# Fitting a helical minibinder to a Nudix hydrolase domain

A surface built from strands and loops poses a mixed chemical problem. Its exposed aromatic and aliphatic side chains favor a nonpolar partner, while the backbone groups and charges among them are costly to bury without hydrogen bonds or countercharges. The target here, a Nudix hydrolase domain-containing protein from Gammaproteobacteria, presents such a surface to a three-helix binder of 67 residues.

Target sequence, possibly one domain of the protein: MRTRRSARLLILNASHNLLLFRFVHTQDALAGHAYWATPGGGVEEGESFEQAALRELYEETGIRRNDPGPSRRERCFVMTLPSGERVQAHERFFIINVSGDEIDTLGWSENEKSVIASYYWWSISALNATTETVYPDNLVEMLTSMDSDSSGK

Starting binder sequence: SKREEILAEFESNMETVARQVKEQGLKDLLPEILRDFYAYFSERMKDAGVPKEEFNALILEWYDKIQ

In silico complex, binder last:
Amino acid sequence: MRTRRSARLLILNASHNLLLFRFVHTQDALAGHAYWATPGGGVEEGESFEQAALRELYEETGIRRNDPGPSRRERCFVMTLPSGERVQAHERFFIINVSGDEIDTLGWSENEKSVIASYYWWSISALNATTETVYPDNLVEMLTSMDSDSSGK
Amino acid sequence: SKREEILAEFESNMETVARQVKEQGLKDLLPEILRDFYAYFSERMKDAGVPKEEFNALILEWYDKIQ
């Protein structure tokens, strides 16, 4: 069974606000639908998850890092493609801490520009309060569980 | 007919994916999944005589059914 791998980014600024991209469909079957989702993308042939995380970070925000740290969460599941082919999907989530709010969108592809309308830095309280669609739907749980200071420092 | 064949293939494959989404709690992937279905079937629907508006309506009906 073929594997499809993805790296997702939980990008947090100094205020601990999470970067999300807003997707707005205007010219397809989902026209008028909008949602917020984490940055990230597919792992390319010959790439590790970590390499993909750093590449997507740079492409989507302009931020360069040498090490994304360990993945903090993952999902593995079987899904069926439109062709009827079954694939194993494997997603890994990385926390990326940044010092500022500036992002550079020059690296967005033409397809990304056509559906990504904006970005915003979300606080945990805003995520809890919003009625907007946010993906994945367990972001607050992920952030609070990953924010553990188990070392006592 | 080619129209009947492509519509049956779309329905069968979408039913399979819809069940997986429901059983595995994968609704967060639904926009991406439906975009992939649109891309895979779009030219074949056109070639089989299914109007774009009809195909868009099928995609939207499945979105509403699954979410």

All structures and binding effects described here are computational predictions, not experimental measurements.

Initially, binder helix 1 lies along target residues Val78 to Pro82. Helix 2 meets the same stretch and reaches target Arg8, Tyr35, Arg75 and Tyr135, while helix 3 rests against target Ala29, Leu30 and His33. Each variant is made from, and compared with, the best design so far, called the working design.

## N13F, F37Q and F41Y

With N13F, F37Q and F41Y, the predicted complex seems far more loosely bound. All three original residues meet target Pro82: binder Asn13 hydrogen-bonds to its backbone, and Phe37 and Phe41 lie against it. The variant cannot be placed reliably, so disruption of this cluster is only a plausible cause, and no single substitution can be blamed.

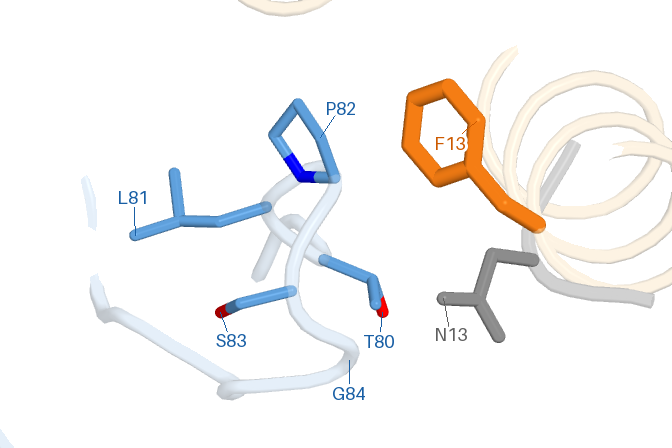
N13F is laid onto the earlier pose beside target Thr80 to Gly84, with the old side chain gray, the new one orange and target residues blue. Only one of the repeated predictions is pictured each time, with dashes for its possible hydrogen bonds; the text counts only contacts that most of the models share.

## E32M

What is modeled here is E32M, and it appears to enhance binding. In helix 2, Glu32 forms a salt bridge with target Arg8; Met32 instead lies against target Tyr35 and Tyr135. A flexible, sulfur-containing side chain suits aromatic rings and probably repays the lost ion pair. Binder Asp28 also gains a hydrogen bond to the backbone of target Asp137, although this brings like charges close. E32M enters the working design.

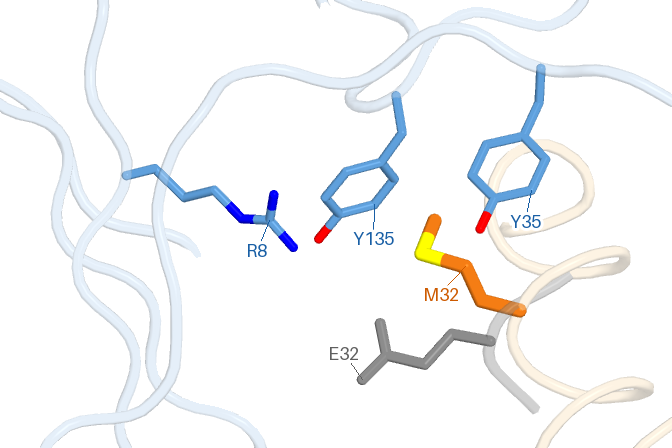
E32M is shown with target Arg8, Tyr35 and Tyr135.

## N13D, L29A and Y40G

Introduce N13D, L29A and Y40G, and the result is a large decline in predicted binding. Binder residue 13 loses its hydrogen bond to target Pro82. In helix 2, Ala29 keeps target Tyr135 but cannot reach Phe77, and Gly40 gives up most of tyrosine's contact with target Pro82 and Ser83. Any of these losses could contribute, as could glycine's tendency to weaken helices.

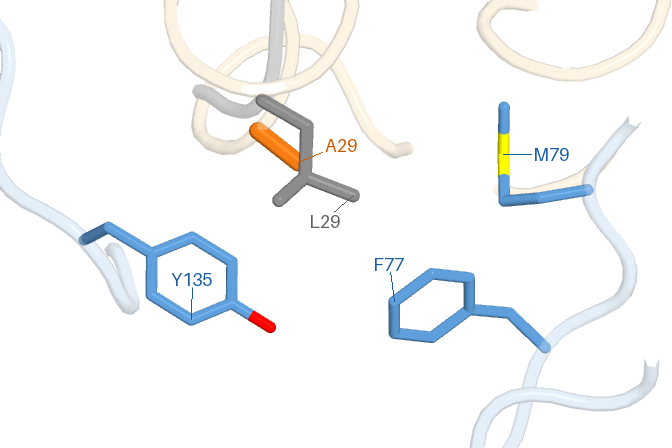
L29A is shown with target Phe77, Met79 and Tyr135.

## N13Q, M32V and R35Y

For N13Q, M32V and R35Y, the predicted direction of binding is steeply downward. Binder Gln13 does not reproduce the hydrogen bond to target Pro82, and Val32 leaves the target tyrosines. Binder Arg35, in helix 2, contacts target His25 and hydrogen-bonds to target Tyr35; its replacement finds no lasting partner. The binder shifts, and the individual effects cannot be separated.

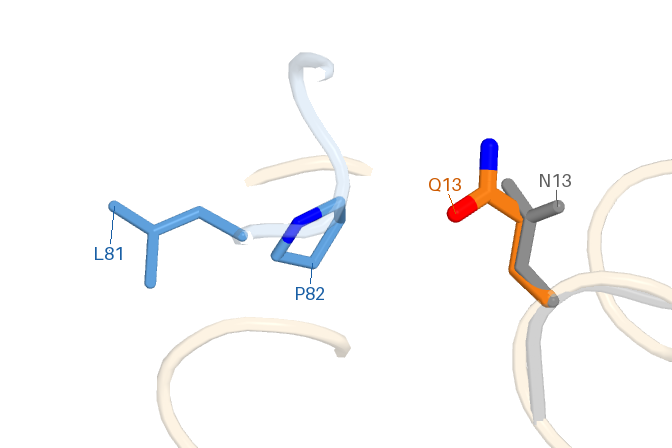
N13Q is shown near target Leu81 and Pro82, with the old binder laid onto the new pose.

## D28V, N56M and Y63V

With D28V, N56M and Y63V, the modeled complex seems much less tightly bound. Binder Asp28 ordinarily pairs with target Arg75, while in helix 3 Asn56 meets target Ala29 and Tyr63 covers target Leu30 and His33. Valine supplies neither a charge nor a broad ring, but the variant's position is too uncertain to assign new contacts.

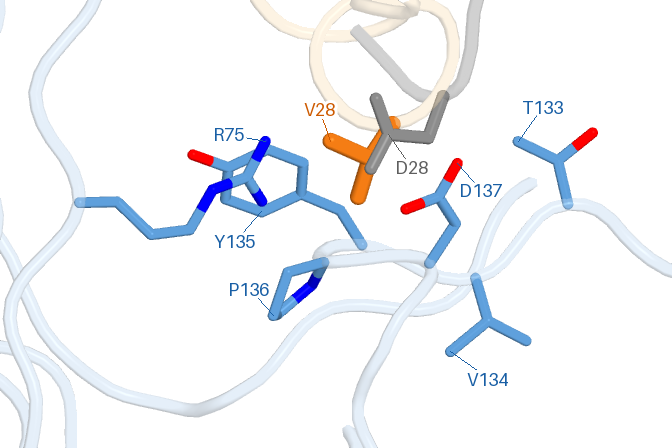
D28V is laid onto the earlier pose beside target Arg75 and Thr133 to Asp137.

## D28I

The modeled substitution is D28I, and it appears to impair binding severely. Near the start of helix 2, Ile28 contacts target Thr133, Val134, Tyr135 and Asp137, but forfeits the salt bridge to Arg75 and the hydrogen bond to the Asp137 backbone. Those polar interactions seem to be worth more than nonpolar contact and relief from a neighboring negative charge.

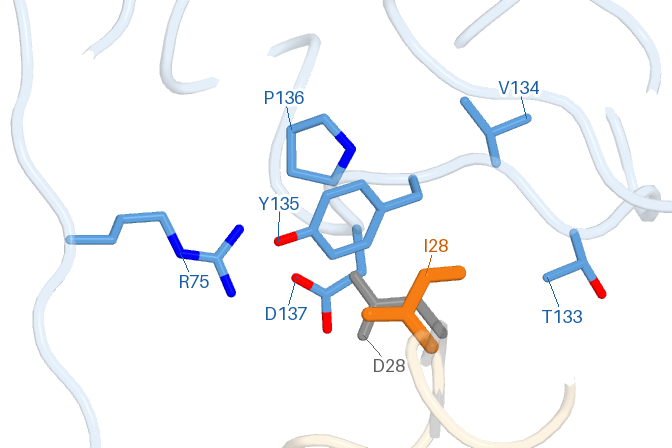
D28I is shown with target Arg75 and Thr133 to Asp137.

## I59W

Introduce I59W, and what follows is a large drop in predicted binding. Ile59, in helix 3, fits against target Ala29 and Leu30. Tryptophan is also hydrophobic, but may be too bulky for the space beside this loop. No dependable bound arrangement emerges to confirm that reading.

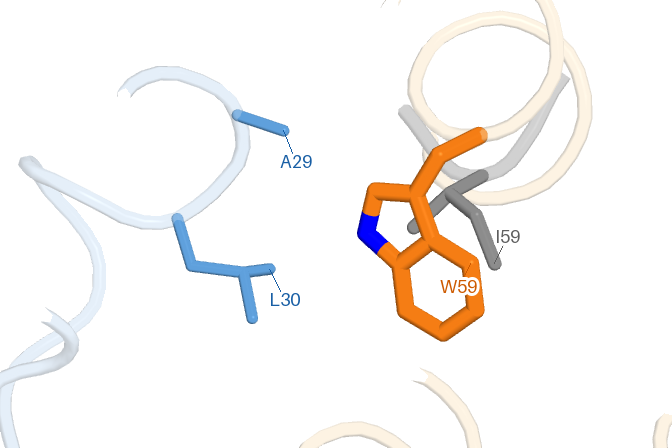
I59W is shown with target Ala29 and Leu30.

## D28F

For D28F, computed binding moves downward. Binder Phe28 touches target Arg75, Tyr135 and Asp137 without aspartate's salt bridge or hydrogen bond. The penalty is smaller than with isoleucine, perhaps because an aromatic ring can associate favorably with arginine. Asp28 stays.

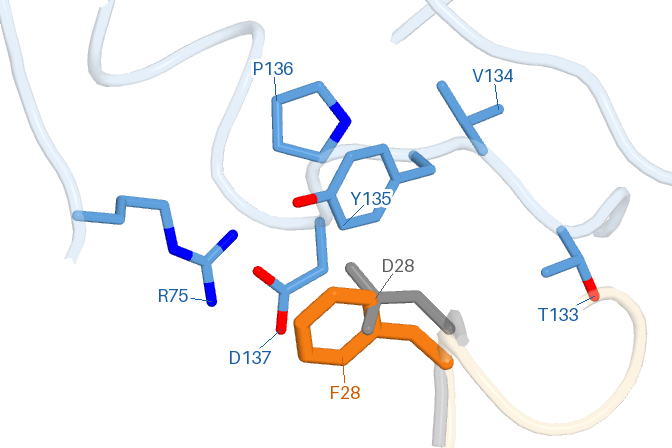
D28F is shown with target Arg75 and Thr133 to Asp137.

## R35T

With R35T, the predicted complex seems more loosely bound. Binder Thr35 only grazes target Leu30, losing arginine's contact with target His25 and hydrogen bond to target Tyr35. The binder shifts, and helix 1 loses contacts at target Thr80 and Pro82. Arginine's long reach may therefore help to orient the whole binder.

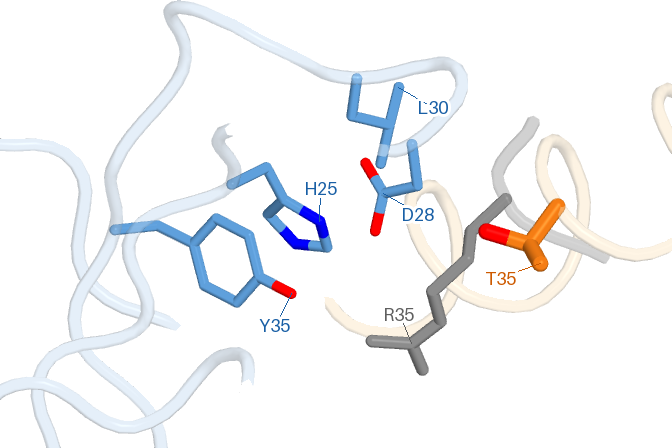
R35T is shown with target His25, Asp28, Leu30 and Tyr35.

## Q24L

What is modeled in this case is Q24L, and it appears to weaken binding. Gln24, at the end of helix 1, hydrogen-bonds to the backbone of target Val78. Leu24 instead meets target Glu112, Val115 and Ile116 in a different binding arrangement. Because the whole binder moves, the decline cannot be assigned simply to the missing hydrogen bond.

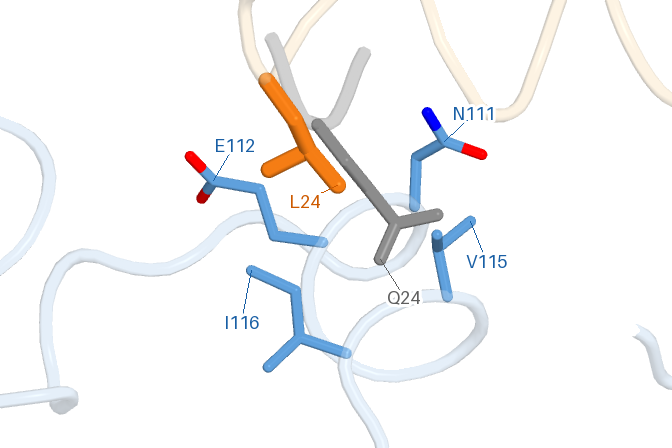
Q24L is shown near target Glu112, Val115 and Ile116, with the old binder laid onto the new pose.

## P31L

Introduce P31L, and the result is an improvement in predicted binding. Pro31, in helix 2, touches target Tyr35. Leu31 keeps that contact, adds target His25 and His33, and hydrogen-bonds to His25 through its backbone. Leucine offers both greater reach and the backbone NH that proline lacks, so better packing and a more regular helix may each contribute. P31L joins E32M in the working design.

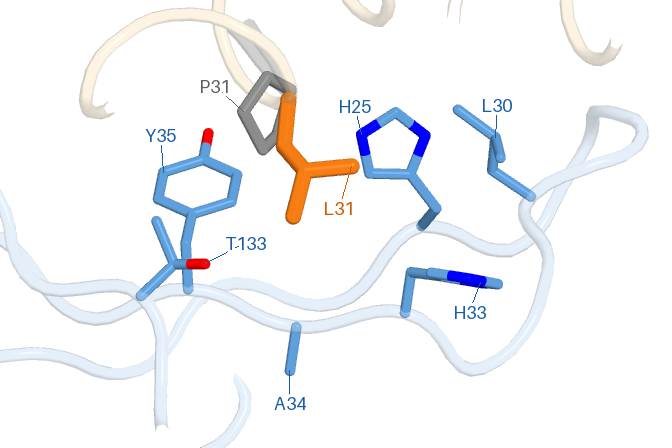
P31L is shown with target residues including His25, His33 and Tyr35.

## L31Y

For L31Y, the predicted direction of binding is sharply downward. Binder Tyr31 retains target His25 and Tyr35 but loses His33 and the backbone hydrogen bond. Nearby, binder Asp28 loses its hydrogen bond to target Asp137. The larger, rigid ring apparently fits poorly and disturbs its neighbors.

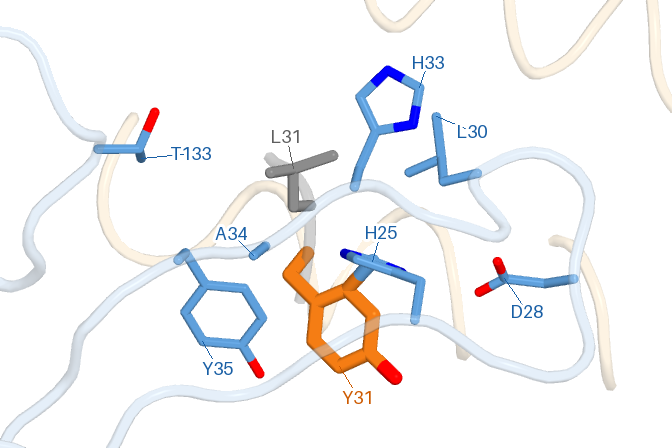
L31Y is shown with target residues including His25, His33 and Tyr35.

## Q24Y, L31H and R35L

With Q24Y, L31H and R35L, the computed complex seems far more loosely bound. Binder Tyr24 meets target Phe77, His31 meets target Leu30 and Tyr35, and Leu35 meets target Asp28 and Leu30. None preserves the hydrogen bond previously made at its position, and the binder shifts. The combined polar losses are a plausible cause.

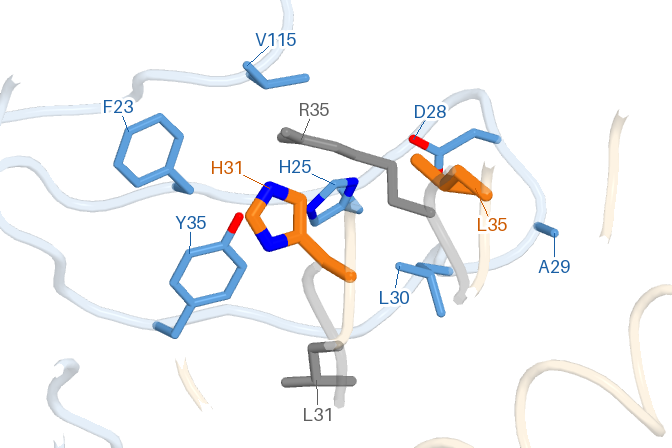
L31H and R35L are shown with target residues including His25, Asp28, Leu30 and Tyr35.

## N56L

The modeled substitution is N56L, and it appears to impair binding. Both side chains reach from helix 3 to target Asp28 and Ala29, so the local contacts do not explain the decline. Farther away, binder Leu31 loses its packing against target His25, which may contribute.

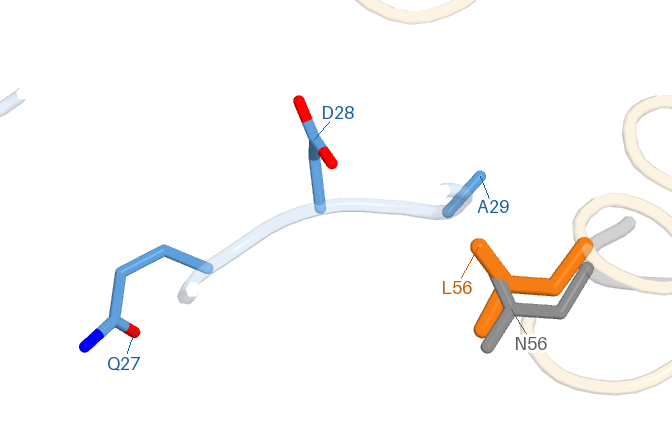
N56L is shown with target Gln27, Asp28 and Ala29.

## T16S, M32L and F37W

Introduce T16S, M32L and F37W, and predicted binding falls steeply. Binder Ser16 loses target Thr80, and Leu32 leaves target Tyr135 and only brushes Tyr35. Binder Trp37 contacts target Leu81 as well as Pro82, but binder Asn13 and Leu31 lose their hydrogen bonds. Substitutions that each look conservative can together disturb much of an interface.

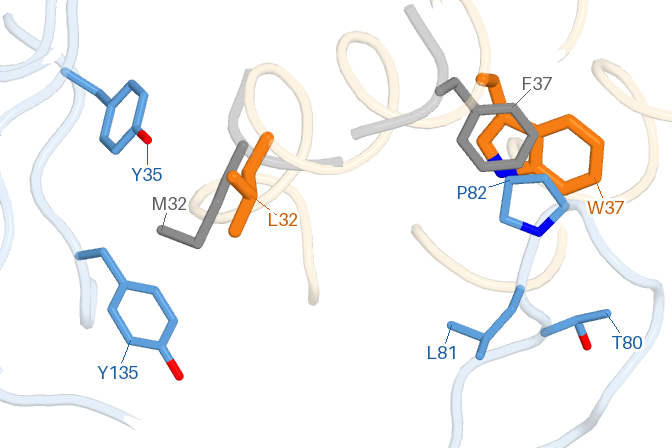
F37W and M32L are shown with target Tyr35, Thr80 to Pro82 and Tyr135.

## T16D, L34M and R44K

For T16D, L34M and R44K, computed binding moves upward. In helix 1, Asp16 meets target Thr80 as threonine does. In helix 2, Met34 preserves leucine's contact with target Leu30, and neither residue at position 44 steadily touches the target. These unchanged partners do not explain the gain or reveal which substitution matters. All three enter the working design.

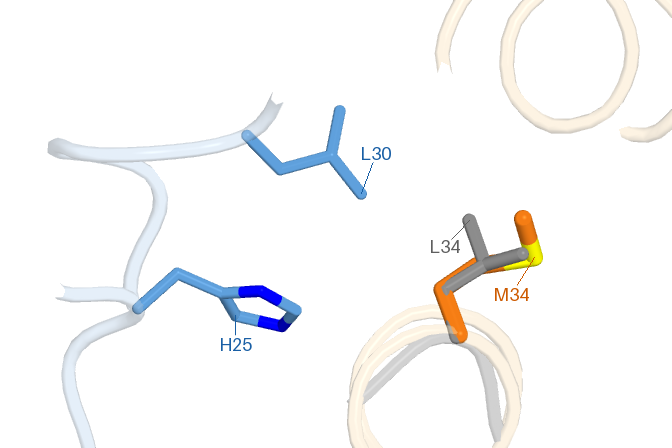
L34M is shown with target His25 and Leu30.

## L60P

With L60P, the predicted complex seems much less tightly bound. Binder Leu60 rests against target Ala29, which Pro60 scarcely reaches. Proline interrupts helical hydrogen bonding and probably distorts helix 3. An effect on the whole bundle would also account for helix 1 losing contacts with target Met79, Thr80 and Pro82.

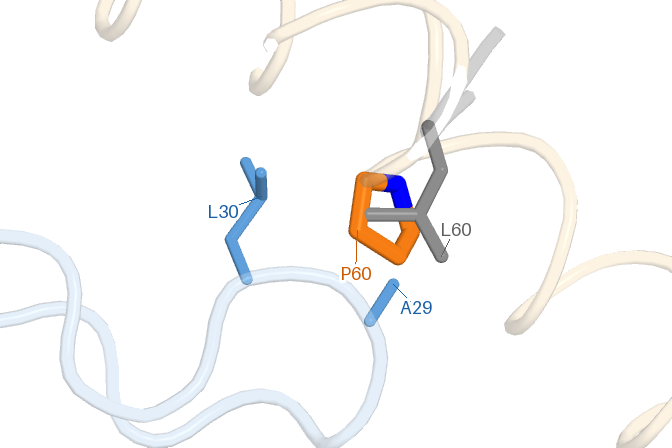
L60P is shown with target Ala29 and Leu30.

## D28L, M34V and F37L

What is modeled here is D28L with M34V and F37L, and the combination appears to impair binding greatly. Binder Leu28 contacts target Thr133 and Tyr135 but loses the Arg75 salt bridge. Binder Val34 loses target Leu30, Leu37 keeps target Pro82 but not Leu81, and the binder shifts. The result agrees with the other replacements of Asp28, although all three substitutions may contribute.

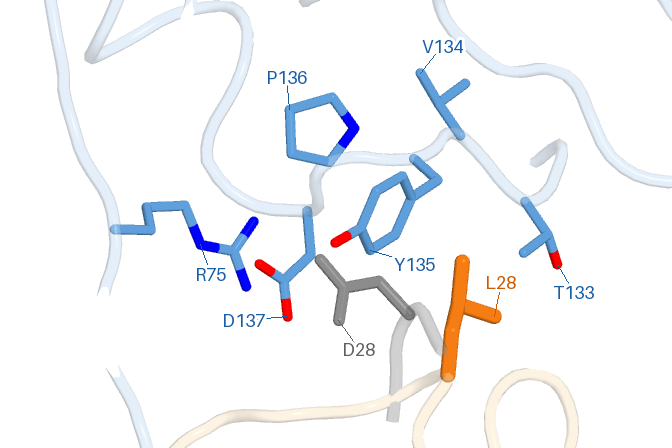
D28L is shown with target Arg75 and Thr133 to Asp137.

## Q24F

Introduce Q24F, and there is no appreciable shift in predicted binding. Binder Phe24 keeps contact with target Phe77 and Val78 but lacks glutamine's hydrogen bond. A new hydrogen bond from the backbone of binder Gly25 to target Arg75 may compensate. The bond to Val78 thus seems dispensable in this setting, but with no gain, the working design keeps Gln24.

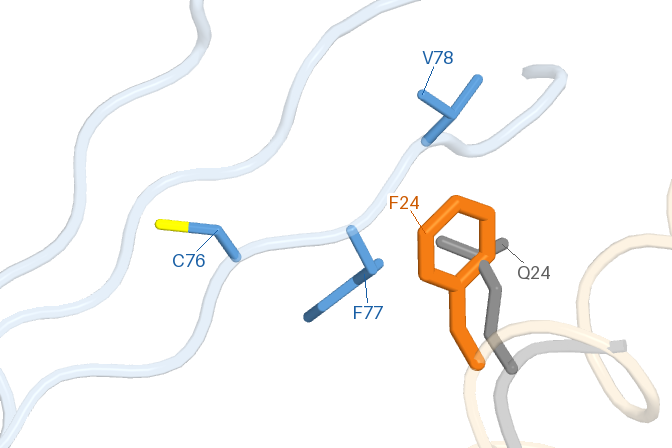
Q24F is shown with target Cys76, Phe77 and Val78.

## The resulting design and what the target favors

The best design carries T16D, P31L, E32M, L34M and R44K. It is predicted to bind far better than the starting design, and its interface is modeled with confidence.

Final binder sequence: SKREEILAEFESNMEDVARQVKEQGLKDLLLMIMRDFYAYFSEKMKDAGVPKEEFNALILEWYDKIQ

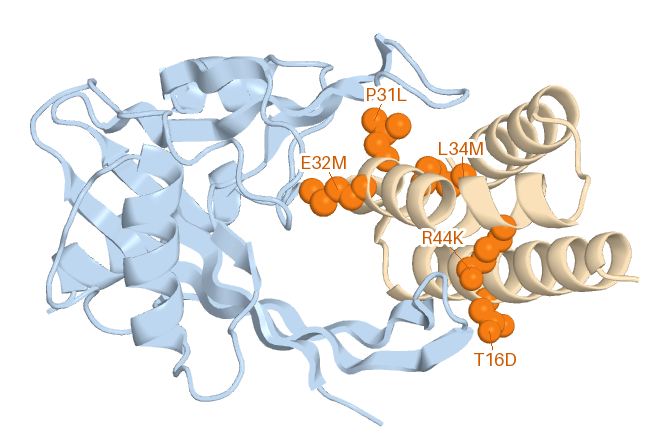
The final complex is shown with the target pale blue, the binder pale orange and the side chains that differ from the start as orange spheres.

The predictions favor an interface centered on helix 2. Binder positions 31 and 32 do best with flexible nonpolar side chains: leucine against target His25, His33 and Tyr35, and methionine against target Tyr35 and Tyr135. Charged residues flank them, with binder Asp28 pairing with target Arg75 and binder Arg35 hydrogen-bonding to target Tyr35.

Around this center, the favored design keeps binder Asn13 and Gln20 as hydrogen-bond partners for the target backbone, and the rings of binder Phe37, Tyr40 and Phe41 around target Pro82. The evidence here is less direct, because Gln20 is never varied and the others change only in combinations. At the target's Ala29 and Leu30 loop, the models prefer binder Ile59 and Leu60, both aliphatic and of moderate size, beside polar Asn56.

The predictions argue against hydrophobic replacements for binder Asp28, a short side chain at 35, tyrosine at 31, tryptophan at 59, leucine at 24 or 56, and proline within helix 3. They favor added nonpolar contact where it fits the target's aromatic patch and leaves the flanking polar anchors in place.